Interviewer: How does a nanobody grip a surface where small nonpolar side chains lie among charged ones, covering the first without leaving the second stripped of water and unpaired? That is the problem on this bacterial DUF3168 domain-containing protein.

The target sequence: MSAILDIANAVVALINGGAYVQPVAAKRLYQPVIELPEAEALTVSVVPKAQAVNPGTRTDDFIEVAVDVAVQKKVTFDASDQAALDELMALVEQIIDRLRHKHLEIGTATPKRALFVSIANEPVFAPDHLEQLRQFTSVITVRYQVRR

The starting nanobody: QVQLQESGGGLVQAGGSLRLSCAASGRTIDLYAMGWYRQAPGKEREFVATIVLSFFLYYADSVKGRFTISRDNAKNTVYLQMNSLKPEDTAVYYCAATDRPVKGGRIPPEAMNYWGQGTQVTVSS

A model of the two together, with the target as the first chain:
């Protein structure tokens, strides 16, 4: 199984092992979901984004891997939405805290450790999705490095 | 560092469809956005569509509803599905990308770091 898929699955497992302000059941997807159906509940998805093979030591290379974690939910603009949006913002922070500085264990036949490199959440959410899709969307990009 | 290769251009009759592809290679891991730009003869290069962080889609008003941008992360490839084509869509279409965050999703051409060579789209009446 490819390193990026192993890493994405490990990220799903790491997220789902945490405790949050509301229930989270993250799933790995091959492609992002841009617009949710109107009745869709909270969606947390882990999407393989990119990988790169880089020179390492004389005998091995390193693979850099990036995955996106999207937190998405349909919302409405009324007085109750601010509290719901604040909860979603808190959830995003909790997922970031769950992921940051944690290495991953991947592989079964030849177990490897994927080293945490960085995490980014910029922009923190998409104002255009709120205005145009009535949808909260926040994307966390997390990067790992694994010896090939 | 990042190389972009367009394909899928050609001649099509008005009302027809084309799908452009842009394959990215090299150090694609830090790319923030990818998109499509076009340049008609005698005009400046203009924004057509971008996809930001794989989730945020933006379109020029002149193409909204007719063009769809999408990305296949496994292939590092971005597509532009162009439907209901008009003669005024005739241009060289360029794929572009940037590894720097940029305010707004309608990213101006000068904010893009990497460019493909372009592919000609000609729409006949």
């Amino acid at each position: 199984m490819s390193a990026i898929l192993d890493i994405a699955n490990a990220v799903v497992a790491l997220i789902n092992g945490g405790a949050y302000v509301q229930p989270v059941a993250a799933k790995r997807l091959y492609q992002p979901v841009i617009e949710l159906p109107e009745a869709e509940a909270l969606t947390v998805s882990v999407v393989p984004k990119a990988q790169a093979v880089n020179p390492g030591t004389r005998t091995d290379d390193f693979i850099e891997v990036a995955v996106d974690v999207a937190v998405q939910k349909k919302v409405t603009f009324d007085a109750s939405d601010q509290a719901a949006l604040d909860e979603l913002m808190a959830l995003v922070e909790q997922i970031i805290d769950r992921l940051r500085h944690k290495h991953l264990e991947i592989g079964t036949a030849t177990p490897k450790r994927a080293l945490f490199v960085s995490i980014a959440n910029e922009p923190v959410f998409a104002p255009d999705h709120l205005e145009q899709l009535r949808q909260f969307t926040s994307v966390i990009t997390v990067r790992y490095q694994v010896r090939r | 560092q990042v190389q972009l290769q367009e394909s899928g251009g050609g001649l099509v009759q008005a009302g027809g469809s084309l799908r452009l592809s842009c394959a990215a290679s090299g150090r694609t891991i830090d790319l923030y956005a990818m998109g499509w730009y076009r340049q008609a003869p005698g005009k400046e290069r203009e924004f057509v569509a971008t996809i930001v962080l794989s989730f945020f889609l933006y379109y020029a008003d002149s193409v909204k509803g007719r063009f769809t941008i999408s990305r296949d992360n496994a292939k590092n490839t971005v597509y532009l599905q162009m439907n209901s084509l008009k003669p005024e869509d005739t241009a060289v279409y360029y794929c572009a990308a940037t590894d720097r965050p940029v305010k707004g999703g309608r990213i101006p051409p000068e904010a893009m770091n990497y460019w493909g060579q372009g592919t000609q789209v000609t729409v006949s009446s």

Designer: Every structure and binding effect here is inferred by computation, not observed. Each trial edits the best nanobody so far, called the reference, and is compared with it.

Interviewer: What does D30I+L31D+F56M do, across CDR1 and CDR2?

Designer: The starting nanobody has no reliable placement, so the old contacts are unknown. The variant scores below it. It cannot be placed reliably either, which leaves the result unexplained.

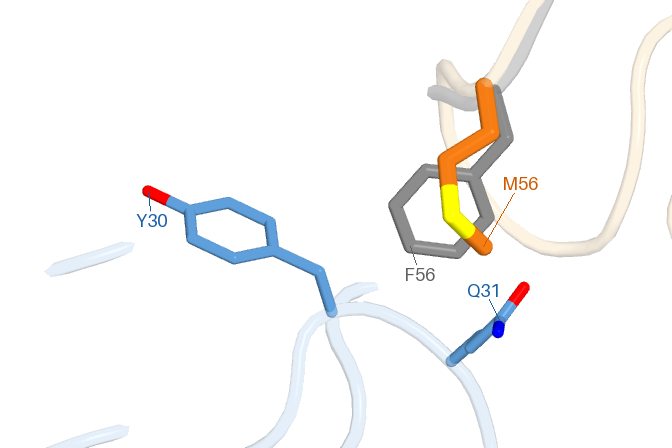
F56M near target Tyr30 and Gln31, with the old binder laid onto the new pose; close-ups show old side chains gray, new ones orange and target residues blue. Only one of the repeated predictions is pictured each time, with dashes for its possible hydrogen bonds; the text counts only contacts that most of the models share.

Interviewer: And I29L alone, in CDR1?

Designer: Binder Ile29 likewise has no known partners. This edit outperforms the start in silico and becomes the reference. A pose emerges, with Leu29 against target Ala50, Gln51, Glu64, Val65, Ala66 and Arg143. Leucine branches farther from the backbone than isoleucine, which may fit these strands better.

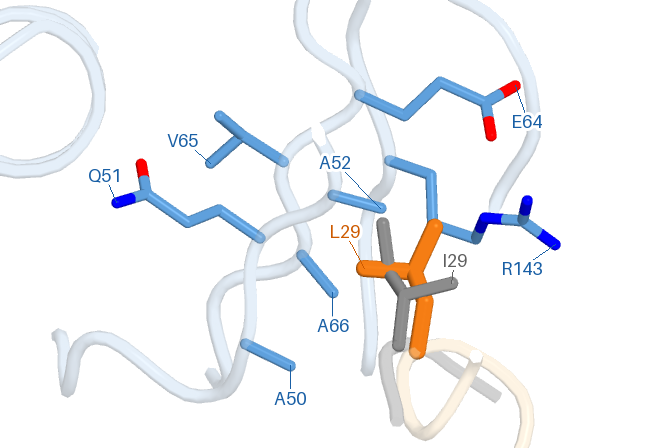
I29L among target Ala50, Gln51, Glu64, Val65, Ala66 and Arg143.

Interviewer: What about L53F, in CDR2?

Designer: Binder Leu53 grazes target Lys49, Asp68, Glu122, Pro123, Val139 and Thr141. The edit is predicted to diminish binding. The pose becomes uncertain; perhaps the rigid ring is hard to accommodate among the binder's present side chains.

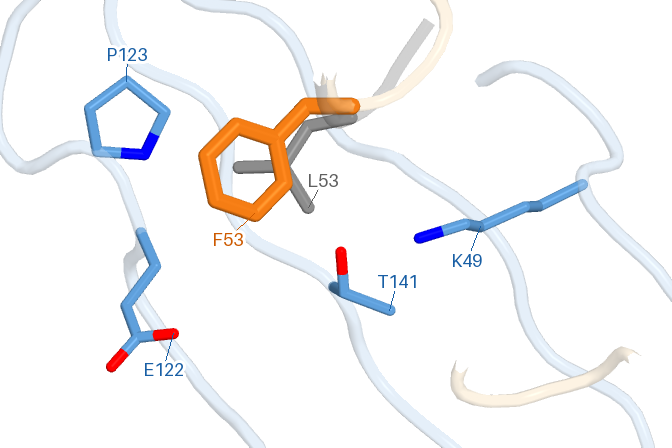
L53F beside target Lys49, Glu122, Pro123 and Thr141.

Interviewer: And a charge there, L53R?

Designer: The leucine's light contacts include two target acids, Asp68 and Glu122. Arginine also scores below the reference. No dependable pose results, so nearby acids apparently do not suffice to make a positive charge useful.

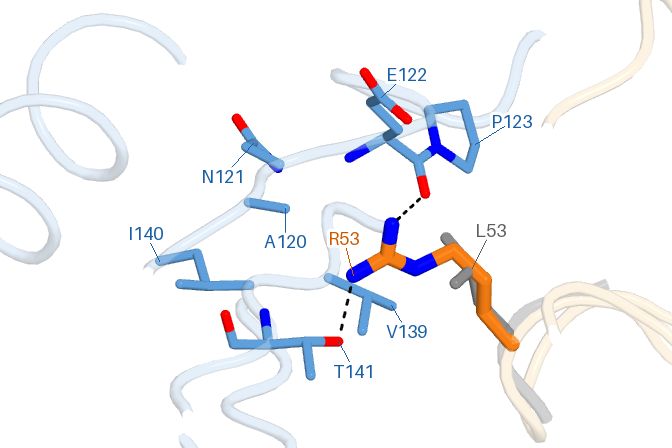
L53R near target Asn121, Glu122, Pro123 and Val139.

Interviewer: How does Y32R+F55N+F56W fare?

Designer: Binder Tyr32 brushes target Glu122 and Pro123. In CDR2, Phe55 rests on target Pro32, Asp68, Ala70 and Val139, and Phe56 on target Pro123, Ala126, His129, Thr137 and Val139. The variant underperforms badly in silico, with no clear placement. Asparagine probably covers the nonpolar patch poorly, though any of the edits could contribute.

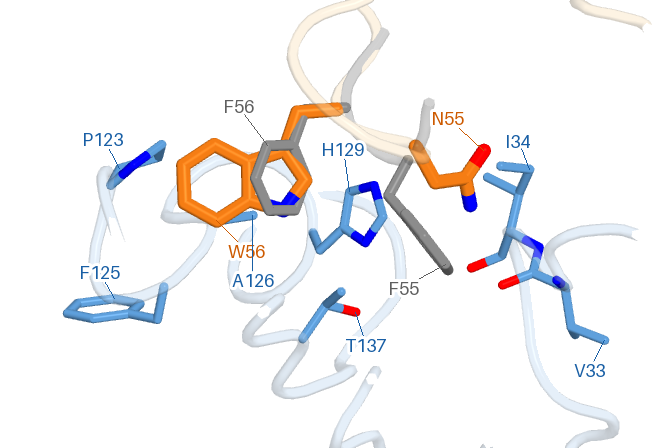
F56W+F55N laid onto the earlier pose, near target Val33, Ile34, Pro123 and His129.

Interviewer: What happens with T28V+Y32N, both in CDR1?

Designer: Binder Thr28 has no lasting contact, and Tyr32 only skims target Glu122 and Pro123. The pair is predicted to boost binding and is carried forward. Val28 lightly meets target Ala50 and Gln51, while Asn32 has no regular partner. Binder Leu29 gains a backbone hydrogen bond to target Arg143, and binder Pro101 leaves target Glu122. The loop may be settling differently, but neither edit can take sole credit.

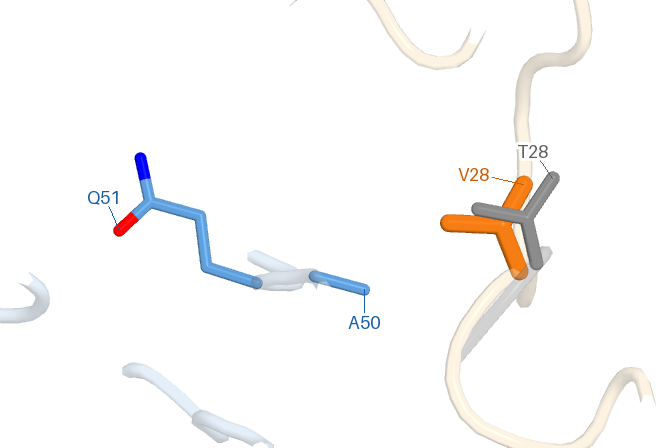
T28V next to target Ala50 and Gln51.

Interviewer: And L29W+S54V?

Designer: Besides that hydrogen bond, binder Leu29 covers target Ala50 to Ala52 and Glu64 to Ala66. Binder Ser54 just reaches target Pro32, Ile34, Lys49 and Asp68. This scores far below the reference, without a trustworthy pose. Tryptophan may be too large for the strand patch, and valine removes a hydroxyl beside charged groups.

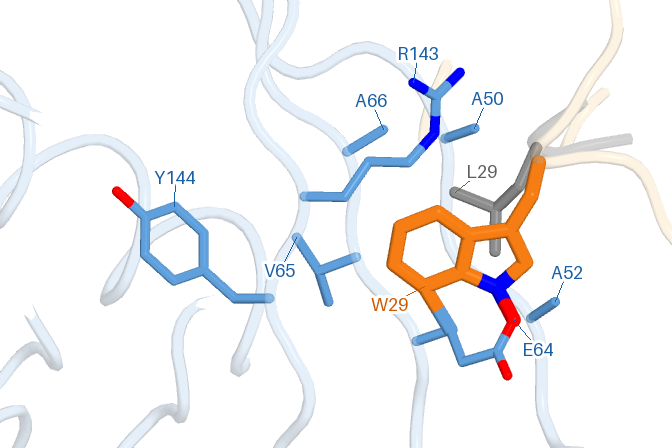
L29W among target Ala50, Ala52, Glu64, Ala66 and Arg143.

Interviewer: What comes of L31E+S54F+F56Y?

Designer: Binder Leu31 grazes target Lys49, Ser54 lies by target Asp68, and Phe56 covers the patch around target Pro123 and His129. Predicted binding drops sharply, and the placement is unresolved. A ring replacing little serine could crowd the interface, though that edit is not isolated.

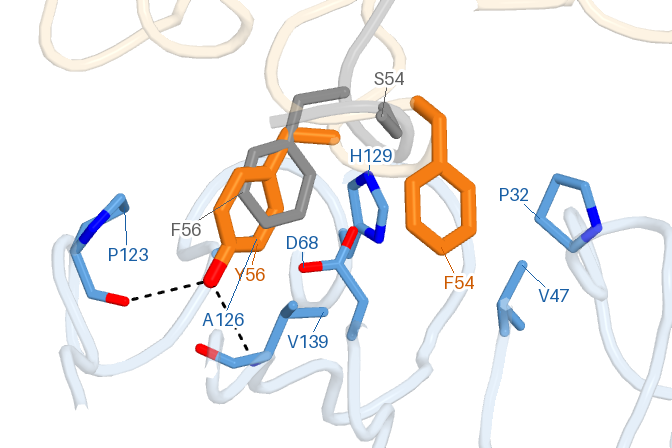
F56Y+S54F with target Pro32, Asp68, Pro123 and His129.

Interviewer: What about V28T+Y58F+V102G, one edit in each CDR?

Designer: Binder Val28 brushes target Ala50 and Gln51, Tyr58 brushes target Asp128, and Val102 has no consistent contact. The variant falls far short of the reference in silico and has no settled pose. Such light contacts explain little, although losing the tyrosine hydroxyl or loosening CDR3 with glycine might matter.

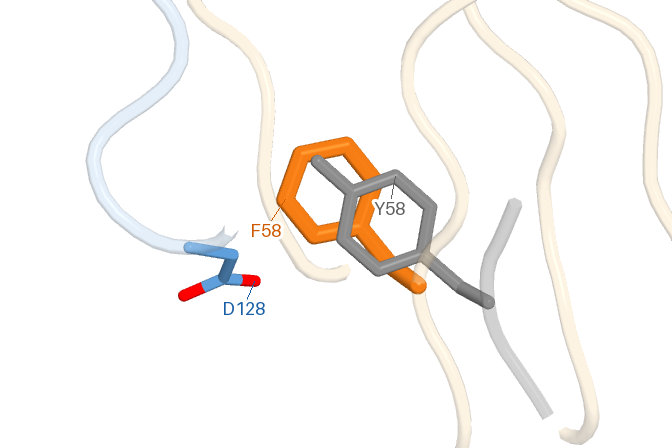
Y58F beside target Asp128.

Interviewer: And S54T+L57R, within CDR2?

Designer: Binder Ser54 lightly meets target Pro32, Ile34, Lys49 and Asp68, while Leu57 leans on target Ile34. The pair is predicted to diminish binding greatly. With no reliable pose, I can only infer that arginine partners isoleucine poorly, or that threonine's extra methyl lacks room.

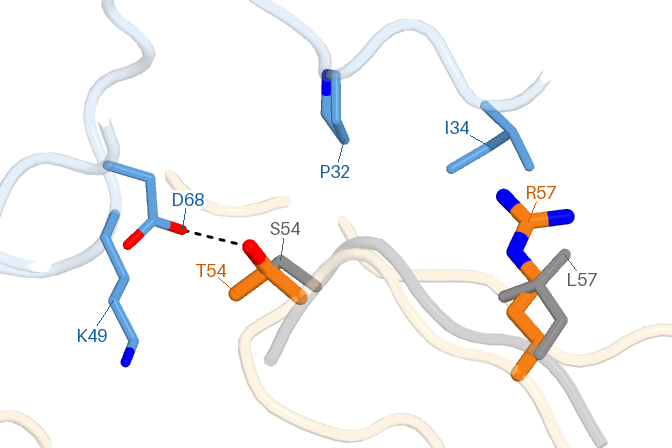
S54T+L57R near target Pro32, Ile34, Lys49 and Asp68.

Interviewer: How does L53F+F56L+P101R do?

Designer: Binder Leu53 skims target Asp68, Glu122, Pro123 and Val139. Phe56 lies on target Pro123, Ala126, His129, Thr137 and Val139, and Pro101 in CDR3 has no stable partner. The combination outperforms the reference by a wide margin in silico and replaces it.

Phe53 now sits against target Glu122 and Pro123, Leu56 against target Pro123 and His129, and Arg101 holds no lasting contact. Binder Ser54 gains a hydrogen bond to target Asp68, while Leu29 loses its backbone bond to target Arg143. Since L53F alone scores lower in an earlier background, a smaller residue at binder position 56 may make room for the ring, with both sharing the proline. Effects of Arg101 or the intervening CDR1 edits cannot be excluded.

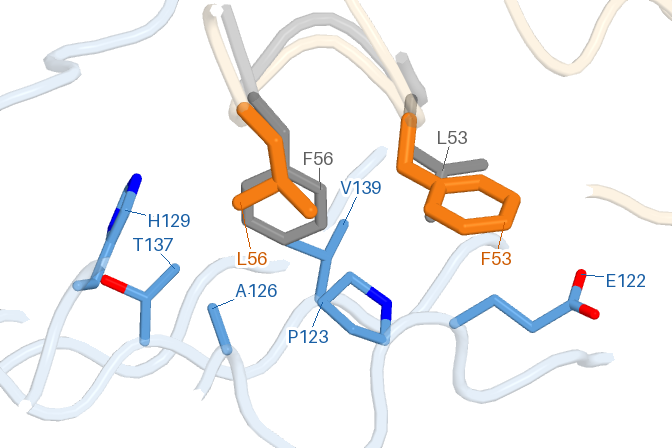
F56L+L53F around target Glu122, Pro123, His129 and Val139.

Interviewer: What does L56I+L57F do from there?

Designer: Binder Leu56 contacts target Pro123 and His129, and Leu57 contacts target Ile34. The variant scores far below the new reference and cannot be placed with confidence. Both replacements are hydrophobic, which suggests that shape matters as well as greasiness.

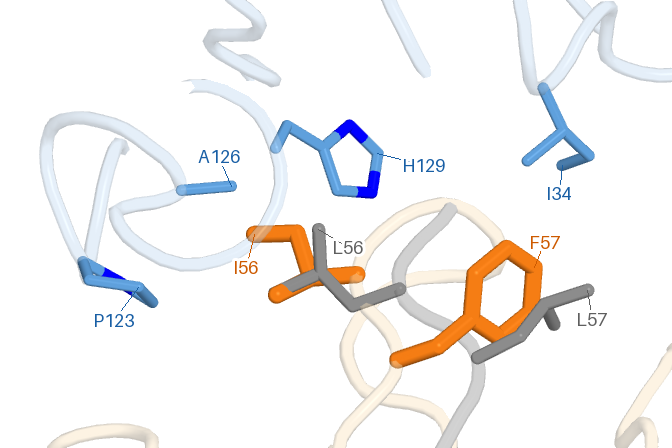
L56I+L57F beside target Ile34, Pro123, Ala126 and His129.

Interviewer: And S54K+L56N+L57W?

Designer: This replaces the same leucines, plus the serine bonded to target Asp68. It underperforms heavily in silico, leaving no clear pose. Lysine could in principle pair with that acid but may be too long, while asparagine gives up nonpolar surface and tryptophan adds bulk.

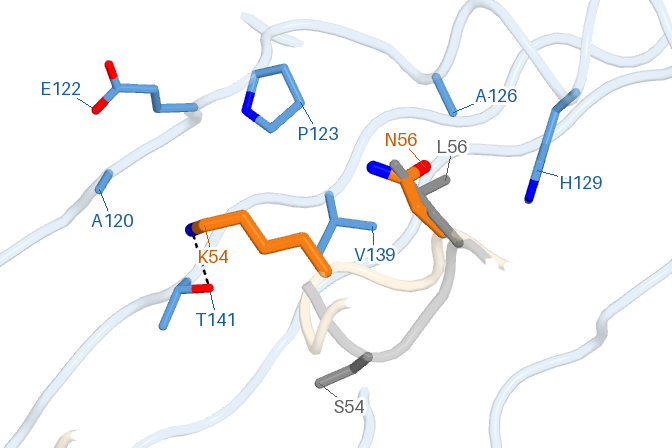
S54K+L56N near target Glu122, Pro123, His129 and Val139.

Interviewer: What about F53L+R106S?

Designer: Binder Phe53 rests on target Glu122 and Pro123, whereas Arg106 in CDR3 has no persistent contact. Predicted binding is greatly diminished. Leu53 lies against target Val139 instead, and binder framework residue Asn73 settles against target Pro48. Losing the ring against proline is a plausible cause, but R106S could act indirectly.

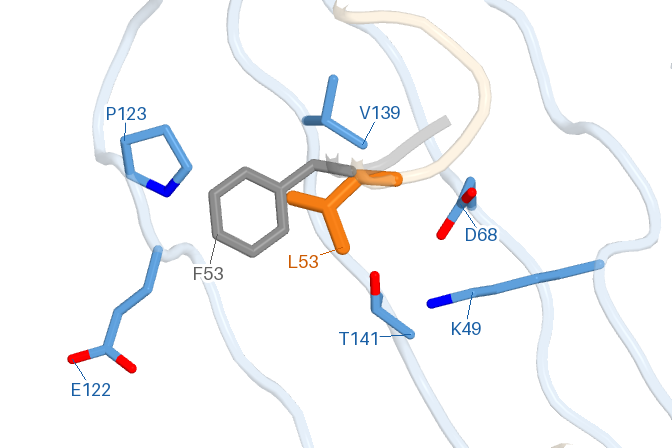
F53L with target Glu122, Pro123 and Val139.

Interviewer: How does L29V+L31F+L57M turn out?

Designer: Binder Leu29 spans the strands around target Ala50 and Ala66, Leu31 grazes target Lys49, and Leu57 meets target Ile34. The set scores far below the reference, with its placement uncertain. Valine may be too short to bridge the strands, though the other edits cloud that reading.

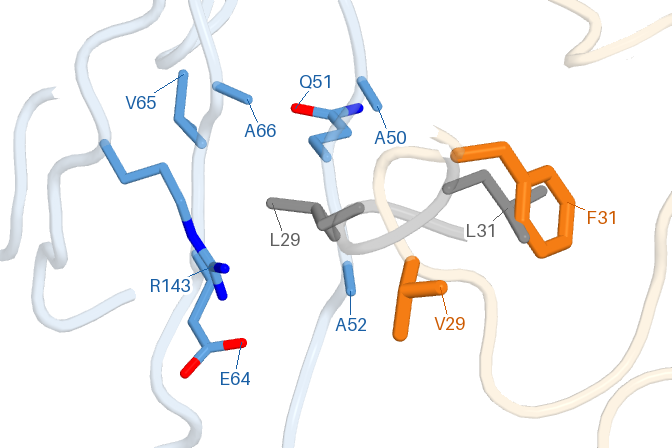
L29V+L31F laid onto the earlier pose, by target Ala50, Ala52, Glu64 and Ala66.

Interviewer: And D30G+S54T?

Designer: Binder Asp30 forms a salt bridge with target Arg143, and Ser54 hydrogen-bonds to target Asp68. These edits are predicted to diminish binding markedly, and no convincing pose remains. Glycine cannot supply the charge. Threonine keeps a hydroxyl, but its branch may misalign it.

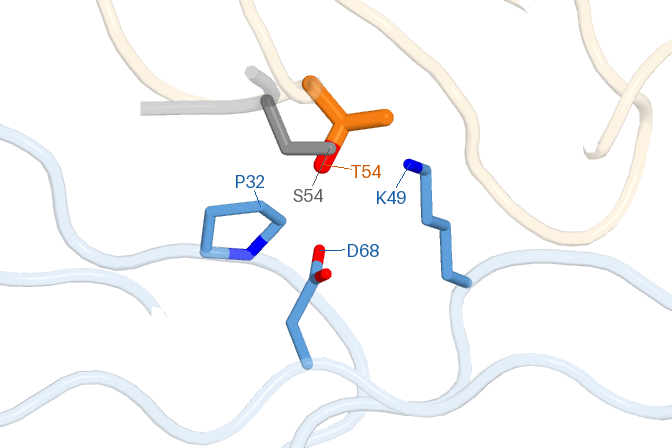
S54T laid onto the earlier pose, near target Pro32, Lys49 and Asp68.

Interviewer: What happens with D30E+L31Y+Y58A?

Designer: Binder Asp30 pairs with target Arg143, Leu31 brushes target Lys49, and Tyr58 now hydrogen-bonds to target Asp128. In silico the variant underperforms severely and lacks a dependable pose. Alanine cannot make tyrosine's bond, and glutamate, though still acidic, may overreach the arginine.

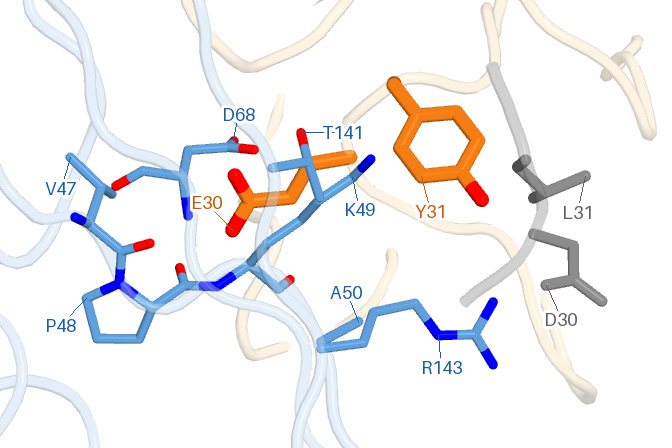
D30E+L31Y laid onto the earlier pose, beside target Lys49, Asp68 and Arg143.

Interviewer: And D30K+F55Y?

Designer: Binder Asp30 holds that salt bridge, while Phe55 nestles among target Pro32, Val33, Asp68, Ala70, Gln72 and Val139. The pair scores far below the reference, and its pose is unresolved. Lysine would likely repel target Arg143, and tyrosine might bury a hydroxyl without a partner.

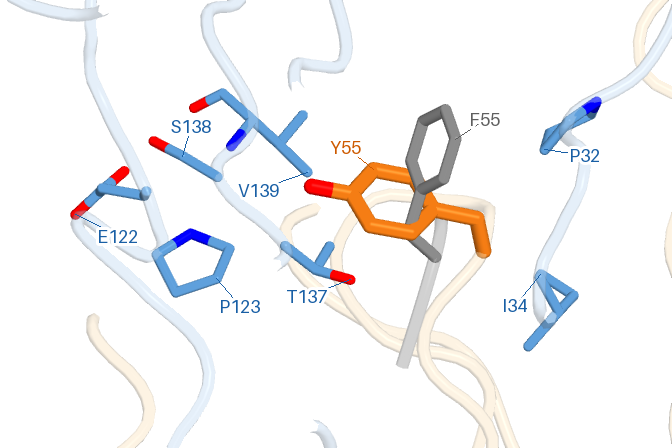
F55Y laid onto the earlier pose, near target Pro32, Ile34, Pro123 and Val139.

Interviewer: Which design is best overall?

Designer: The one carrying T28V+I29L+Y32N+L53F+F56L+P101R. It scores far above the start, and its interface is predicted with moderate confidence.

Its sequence: QVQLQESGGGLVQAGGSLRLSCAASGRVLDLNAMGWYRQAPGKEREFVATIVFSFLLYYADSVKGRFTISRDNAKNTVYLQMNSLKPEDTAVYYCAATDRRVKGGRIPPEAMNYWGQGTQVTVSS

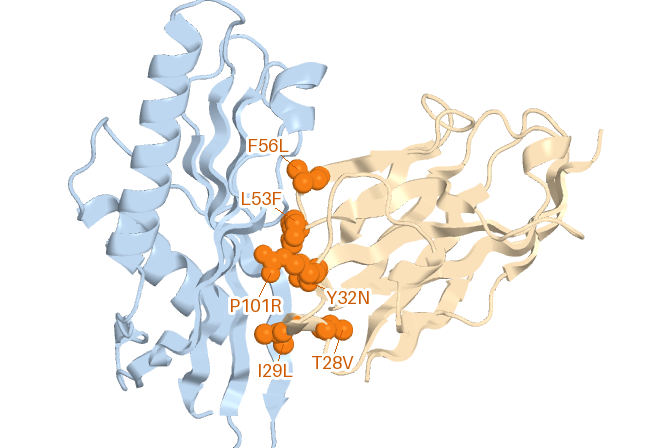
The final complex, with the target pale blue, the binder pale orange and side chains that differ from the start as orange spheres.

Interviewer: What does this target want from a binder?

Designer: The predictions favor closely fitted nonpolar side chains in CDR1 and CDR2. Binder Leu29 covers the strands around target Ala50 and Ala66. An aromatic Phe53 and a smaller Leu56 share target Pro123, Phe55 lies between target Pro32 and Val139, and Leu57 meets target Ile34.

They also favor partners for the surrounding charges: acidic Asp30 for target Arg143, the small hydroxyl side chain of Ser54 for target Asp68, and the longer reach of Tyr58 for target Asp128. In the binder's framework, Asn73 hydrogen-bonds to the backbone of target Pro48 and rests against target Lys49.

They disfavor variants that resize binder Leu29, enlarge Ser54, replace Asp30 or Tyr58, or put polar groups at positions 55 to 57. Those warnings come from combined edits, so each is tentative. Neighboring positions are best judged together, since the same phenylalanine at binder position 53 lowers predicted binding in one setting and belongs to the top-scoring design in another.